Q: What surface of the target, the gammaproteobacterial DNA repair protein RecO, does this nanobody cover? Here are the sequences, each numbered sequentially.

RecO: MMRNEVLHGYMIHHRKYREKSHIVHLFTQEYGRVDGILRQTPPPQYQPIRLQATGKSELKNFTKLEILNQPVFFFGDAFFAGFYLNEIVLRLCPLEEAMPQTFEQYQLTLLQLQQLSSHENPDFHEKIAA

Starting nanobody: QVQLQESGGGLVQPGGSLRLSCAASGSGSSIKYAGWYRQAPGKQREQVATISSFGKTDYADSVKGRFTISRDNAKNTVYLQMNSLKPEDTAVYYCNAILRIEGGFLGSSWGQGTQVTVSS

Modelled complex:
């Protein structure tokens, strides 16, 4: 079904699989949720990535992982909101079904959570200046 | 790369008005979410006003009724109309916008800031 298909998105959950591999659950722009095997260290959550997917089954083979842009950073209680958002995506978004409006809202929510966490930690900017 | 350019700052007497503009260039995508923030000398940066892609606005209590945030989607520009200005409004004003960047992702960008000084 997928043959070196280029995907853009986020890793929302991962777990170890065998010694040097990971099962990785993605939320992608092109195909919604896509799951697969990655034979390298997984990217962080909330990190924009690009990779290639190959396979016919619900578990793809991921290659050519590339980190794009800066990750979204959360401070304080925003961490819990981010985990909850990813849990919602994992449970409620079907595999391999493109959801472009949901994907856009996911990104907006991440960026808004980042802004809220910066506001809730007001001395952050003063420490950077020092 | 997306660039935000603020303009419209300056020196004004108390009770006066200024209109700030924040124009996005370099990508061609629309602004999805934007806001104005300010930082006075010796103070932390604070949110002044925000506007969503569908026009929902939010204001700091200190500026409600005096400031209006708006947007022109055709020009990819966000405005802050500041009326009844007070010396307490003196600050550097920054624009922040969320817009589409490389790879189809959304990203946050900041302008360089524009100085607003309210003094008799």
């Amino acid at each position: 079904m997928m043959r070196n298909e280029v995907l853009h998105g986020y890793m929302i959950h991962h777990r170890k699989y065998r010694e040097k591999s990971h099962i990785v659950h993605l939320f992608t722009q092109e195909y919604g949720r896509v799951d697969g095997i990655l034979r390298q260290t997984p990217p962080p959550q909330y990190q924009p990535i690009r990779l290639q997917a190959t396979g016919k089954s619900e578990l793809k083979n991921f290659t050519k992982l590339e980190i794009l842009n800066q990750p979204v950073f959360f401070f304080g209680d925003a961490f819990f909101a981010g985990f909850y958002l990813n849990e919602i995506v994992l449970r409620l978004c079907p595999l391999e079904e493109a959801m472009p409006q949901t994907f856009e809202q996911y990104q907006l929510t991440l960026l808004q959570l980042q802004q809220l966490s910066s506001h809730e930690n007001p001395d952050f900017h003063e420490k950077i200046a020092a | 790369q997306v660039q935000l350019q603020e303009s419209g700052g300056g020196l004004v007497q108390p009770g006066g008005s200024l209109r700030l503009s924040c124009a996005a260039s370099g990508s061609g995508s629309s602004i999805k979410y934007a806001g104005w923030y300010r930082q006075a000398p010796g103070k932390q940066r604070e949110q002044v006003a925000t506007i969503s892609s569908f026009g929902k606005t939010d204001y700091a209590d200190s500026v409600k009724g005096r400031f209006t945030i708006s947007r022109d989607n055709a020009k990819n520009t966000v405005y802050l109309q500041m009326n009844s200005l007070k010396p307490e409004d003196t600050a550097v004003y920054y624009c922040n916008a969320i817009l589409r960047i490389e790879g189809g992702f959304l990203g946050s960008s900041w302008g360089q800031g524009t100085q607003v000084t309210v003094s008799s």

A: It covers a helical face, including RecO's E104, Q107, L108, L111 and Q115, and a neighboring patch around H8, Y10, P48 and L68. Every structure and outcome here is computed, not measured. Each candidate is compared with the incumbent, the best design so far.

Q: Does the nanobody bind better with R100->E, G103->P, G104->L and F105->N?

A: No, about the same is predicted, so the incumbent stays. Position 100 loses its salt bridge to RecO's E104. In a different pose, the new leucine occupies the H8 patch that binder F105 covered, perhaps compensating, while the asparagine hydrogen-bonds to target N69.

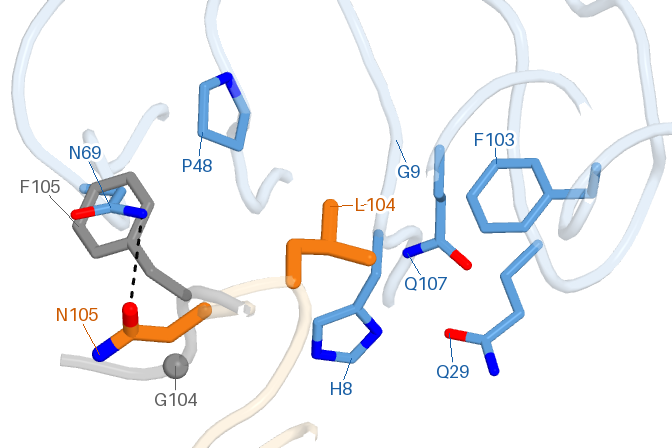
G104->L and F105->N near target H8, P48 and N69, with the old binder overlaid on the new pose (old side chains gray, new orange, target blue). These views use one predicted model apiece and draw its polar contacts as dashes; the text goes by what most predictions agree on, which may be fewer bonds.

Q: Do E102->D, G103->E, G104->A and L106->P bring about stronger binding?

A: No, predicted binding weakens greatly, and no reliable pose emerges. Binder L106 lay against RecO's Q107 and L108, with a backbone hydrogen bond to Q107. Proline lacks an amide hydrogen and might disrupt that arrangement.

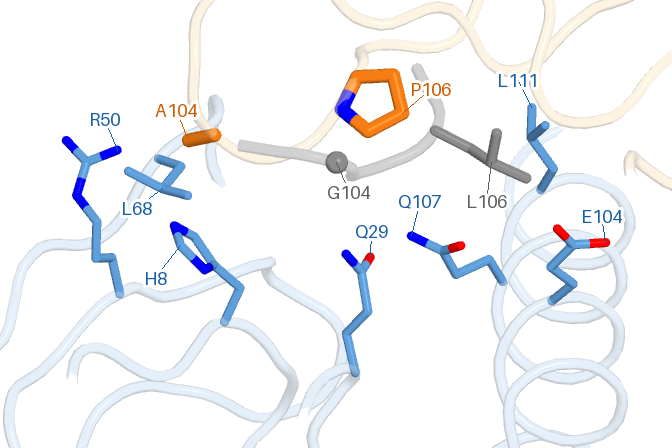
L106->P and G104->A near target Q107 and L111.

Q: Are K32->Y, Y33->H and L106->S likely to harm binding?

A: Yes, severely, in the prediction, which cannot place the binder confidently. Tyrosine cannot keep the lysine's salt bridge to RecO's E104, and serine offers target L108 little nonpolar surface. Either could matter.

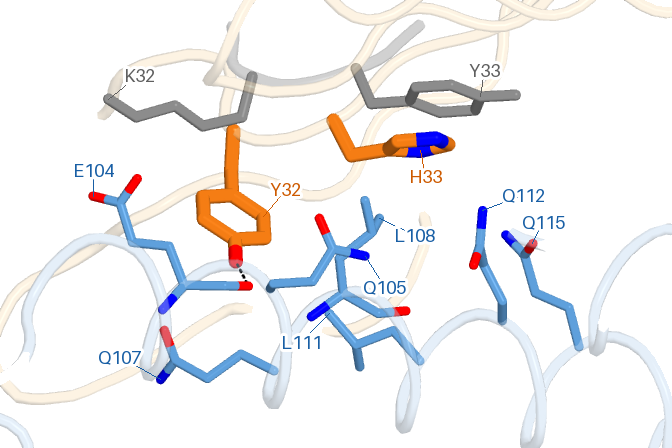
K32->Y and Y33->H near target E104, L108 and Q112.

Q: Is binding better with Y33->F, I98->T and F105->I?

A: No, it is modelled as about equal. Threonine gives up most of the isoleucine's contact with RecO's L108 and L111. The pose shifts, isoleucine at 105 covers part of the H8 patch, and binder E102 gains a hydrogen bond to target H8, possibly offsetting the losses.

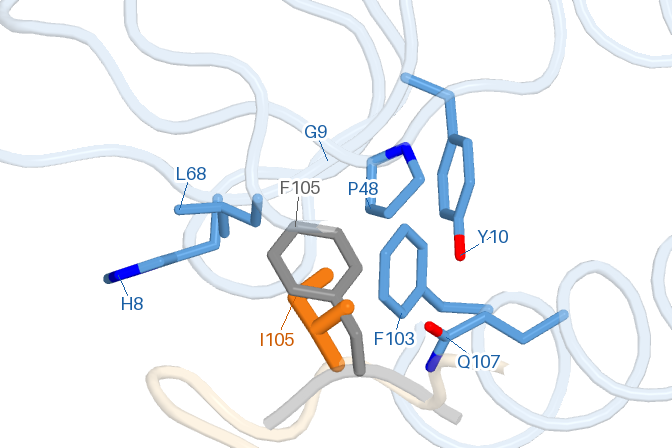
F105->I near target H8, P48 and F103.

Q: Do R100->V, G104->L and F105->S strengthen binding?

A: No, predicted binding falls sharply, with no dependable pose. The arginine's salt bridge and the aromatic ring both go, and leucine at 104 is evidently no guaranteed substitute for that ring.

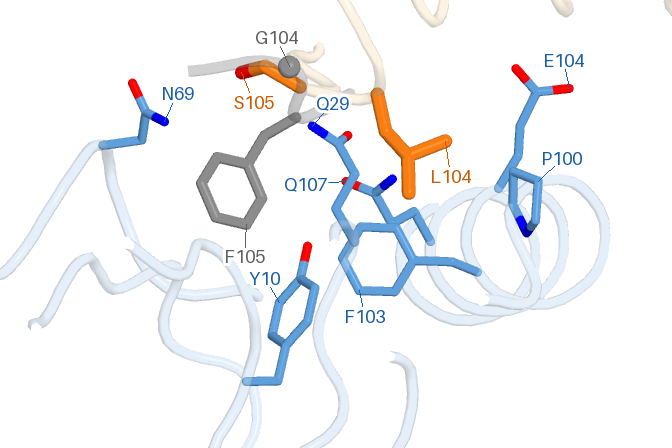
F105->S and G104->L overlaid on the earlier pose, near target Y10 and F103.

Q: Are G28->F, K32->R, R100->K and G103->Y likely to be harmful?

A: No, they are predicted to help, and this becomes the incumbent. Where glycine only grazed RecO, tyrosine rests against H8 and hydrogen-bonds to R50 and, through the backbone, Q29. Binder G104 gains a backbone hydrogen bond to target Q107. Binder R32 keeps the salt bridge to target E104, while K100 loses it and F28 makes no steady contact. The tyrosine plausibly contributes, but is not isolated.

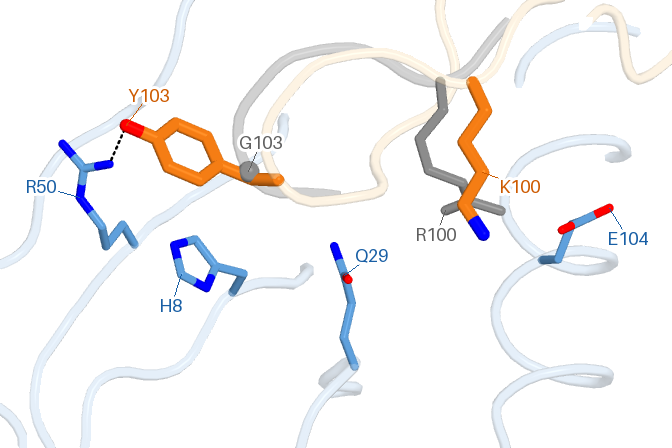
G103->Y and R100->K near target H8, Q29, R50 and E104.

Q: Does it bind better with G104->R, F105->Y and L106->D?

A: No, far worse is predicted, and the pose is uncertain. These make the loop more polar where it met RecO's nonpolar P48, L68 and L108, probably a poor match.

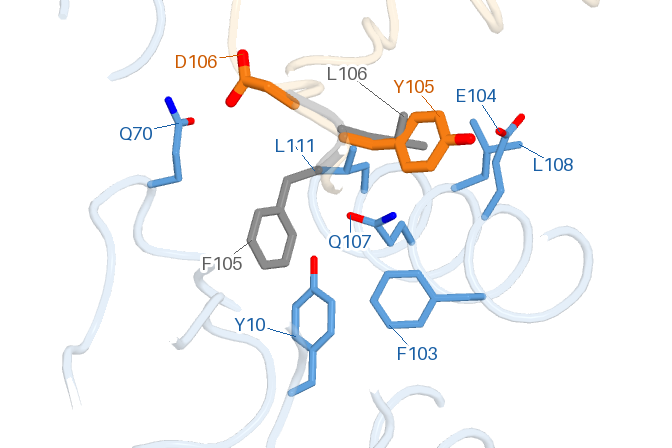
F105->Y and L106->D overlaid on the earlier pose, near target Y10, Q107 and L108.

Q: Do N96->A, L106->W and S108->N give stronger binding?

A: No, modelled binding weakens. Tryptophan keeps the leucine's contacts and adds RecO's E104, and the new asparagine hydrogen-bonds to target Q114 and Q115. However, position 96 loses its hydrogen bond to Q115, and binder I98 leaves target L108. Those losses may outweigh the gains.

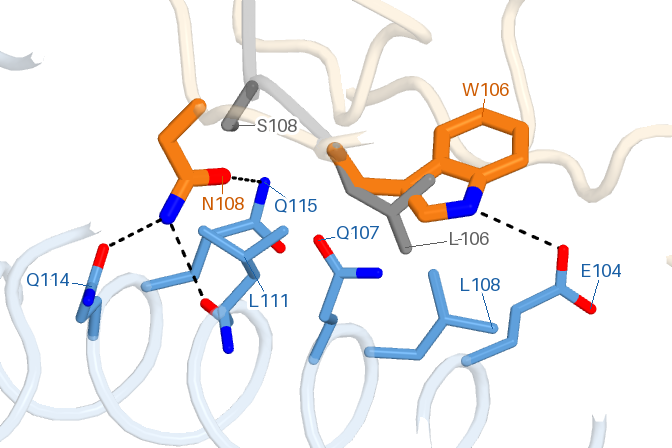
L106->W and S108->N near target E104, L108, Q114 and Q115.

Q: Are F54->D, K56->I and G107->E likely to hurt?

A: No, a benefit is predicted, making this the incumbent. The CDR2 positions 54 and 56 make no steady contact before or after, and position 107 loses a faint touch on RecO's L111. The contacts do not explain the gain.

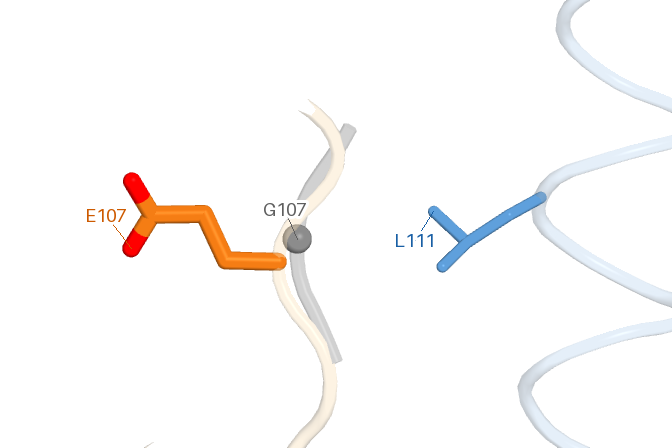
G107->E near target L111.

Q: Is binding better with K100->R, Y103->H and G104->N?

A: No, it is predicted to be worse. Arginine restores the salt bridge to RecO's E104, histidine still lies against H8, and asparagine keeps the backbone bond to Q107. Nothing in these contacts accounts for the decline.

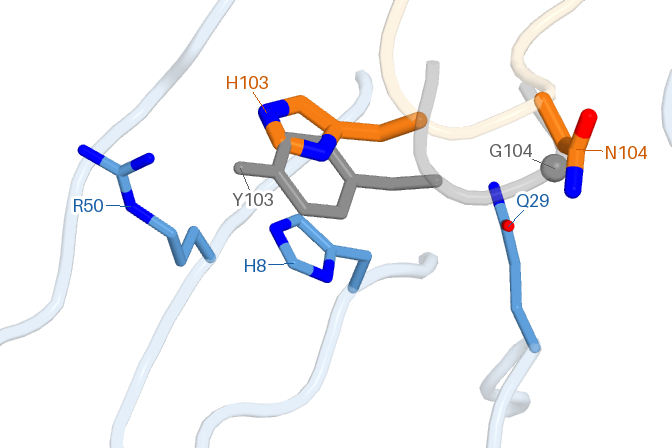
Y103->H and G104->N near target H8, Q29 and R50.

Q: Do R32->K, Y103->F, G104->R and L106->A strengthen binding?

A: No, expected binding drops steeply, and no trustworthy pose remains. Alanine shortens the side chain that reached RecO's L108, while arginine may crowd the loop near target Q107.

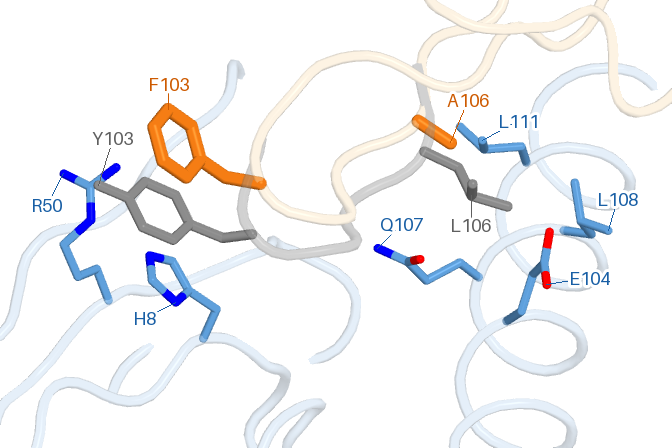
L106->A and Y103->F near target H8, Q107 and L108.

Q: Are R32->K, Y33->F, K100->D and Y103->E likely to be harmful?

A: Yes, very, according to the prediction. Lysine keeps the salt bridge to RecO's E104, but the aspartate sits close to that same acid, suggesting repulsion. Glutamate loses the tyrosine's contact with target H8, position 33 loosens from L108, and binder F105 slips off target Y10.

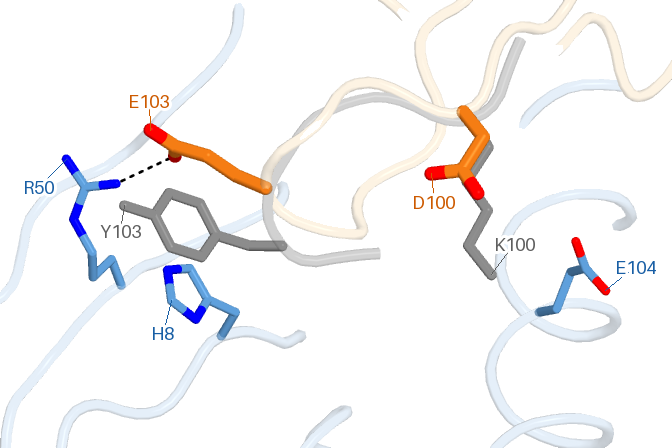
Y103->E and K100->D near target H8, R50 and E104.

Q: Does it bind better with Y33->L, D58->N and L99->A?

A: Yes, better binding is predicted, and this is the new incumbent. Position 33, in CDR1, trades RecO's L108 for Q112, while 58 and 99 stay out of steady contact. Leucine may fit the helix better, though the three replacements cannot be separated.

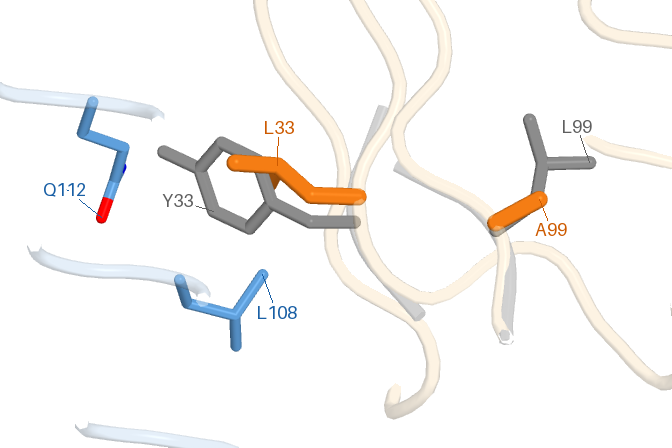
Y33->L and L99->A near target L108 and Q112.

Q: Do I98->F, I101->G, F105->L and L106->D bring about stronger binding?

A: No, computed binding is much weaker. The pose shifts: positions 98 and 106 both leave RecO's L108, and leucine at 105 misses Y10 and L68. Binder N96 loses its hydrogen bond to target Q115. Aspartate keeps the backbone bond to Q107, so that bond alone seems insufficient.

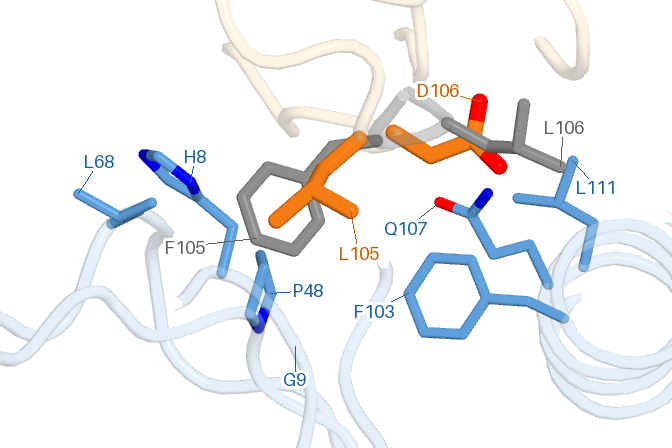
F105->L and L106->D near target H8, P48, Q107 and L111.

Q: Are R32->H, Y103->F, F105->S and S108->G likely to do harm?

A: Yes, heavy harm is predicted, with no settled pose. Mostly neutral histidine is a poor partner for RecO's E104, serine is probably too small for the H8 patch, and glycine removes the side chain that met L111.

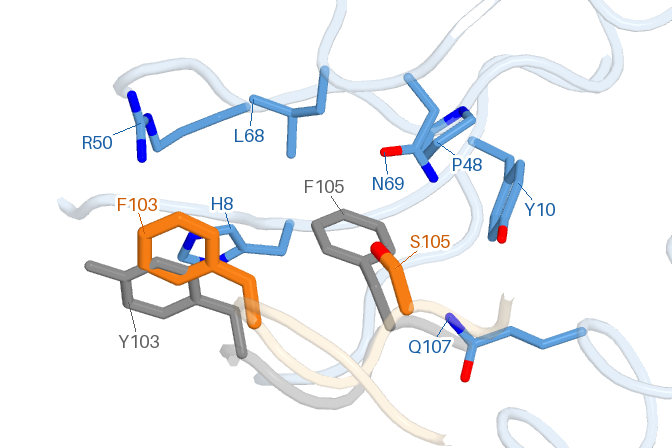
F105->S and Y103->F near target H8, Y10, P48 and L68.

Q: Is binding better with Y103->F, G104->R and F105->D?

A: No, it is modelled as far worse. In a shifted pose, arginine forms a salt bridge with RecO's E30, but positions 103 and 105 lose steady contact, and binder L106 loses its backbone bond to target Q107. The new charge pair apparently cannot replace the aromatic contacts.

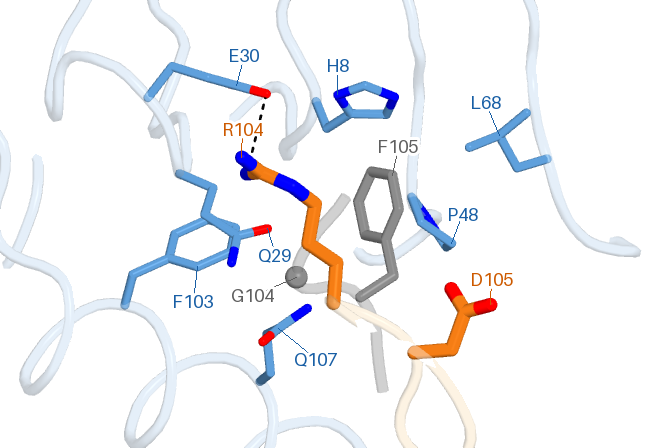
F105->D and G104->R near target H8, Q29, E30 and P48.

Q: Do L33->F, Y103->W, L106->E and S108->G strengthen binding?

A: No, predicted binding weakens greatly, leaving the pose unresolved. Glutamate puts a charge where leucine met RecO's L108, and larger rings might fit poorly against Q112 and H8.

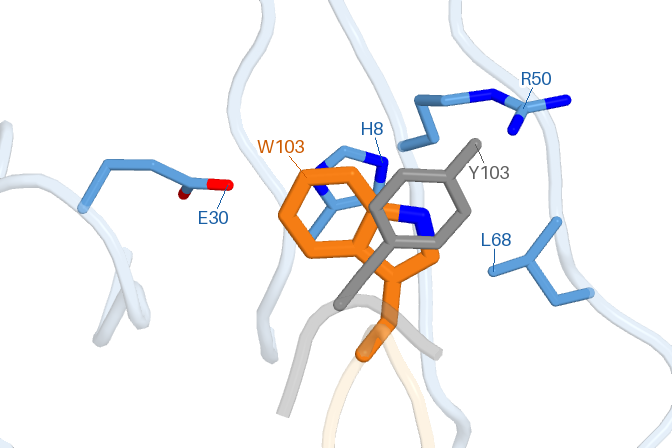
Y103->W overlaid on the earlier pose, near target H8 and R50.

Q: Which design comes out best?

A: The one carrying G28->F, K32->R, Y33->L, F54->D, K56->I, D58->N, L99->A, R100->K, G103->Y and G107->E. It is predicted to bind far better than the start, with a confidently modelled interface.

Its sequence: QVQLQESGGGLVQPGGSLRLSCAASGSFSSIRLAGWYRQAPGKQREQVATISSDGITNYADSVKGRFTISRDNAKNTVYLQMNSLKPEDTAVYYCNAIAKIEYGFLESSWGQGTQVTVSS

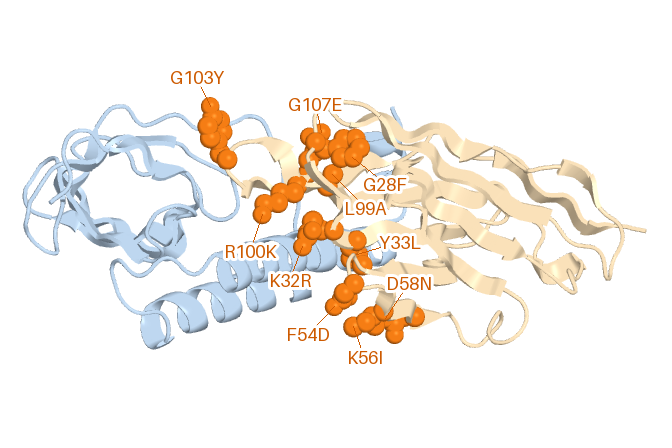
The whole final complex, target pale blue and binder pale orange, with side chains that differ from the start as orange spheres.

Q: What does this target want from a binder?

A: The predictions favor a nonpolar CDR3 core: binder F105 over RecO's H8, G9, Y10, P48 and L68, binder L106 against target Q107 and L108, and binder I98 against target L108 and L111. Around it, they favor tyrosine at 103 beside target H8, glycine at 104 with its backbone bonded to target Q107, and a positive side chain at 32 paired with target E104. Binder L33 meets target Q112 and S108 meets L111, while binder N96 and framework Y37 hydrogen-bond to target Q115. Framework W110 and R45 rest against target Q115 and H119.

They disfavor small or charged residues at binder 106, serine or aspartate at 105, arginine at 104, and aspartate at 100 close to RecO's E104. Every candidate replacing L106 fares worse, and those replacing F105 hold level only when another nonpolar side chain covers its patch. Because replacements always come in groups, each of these preferences is an inference.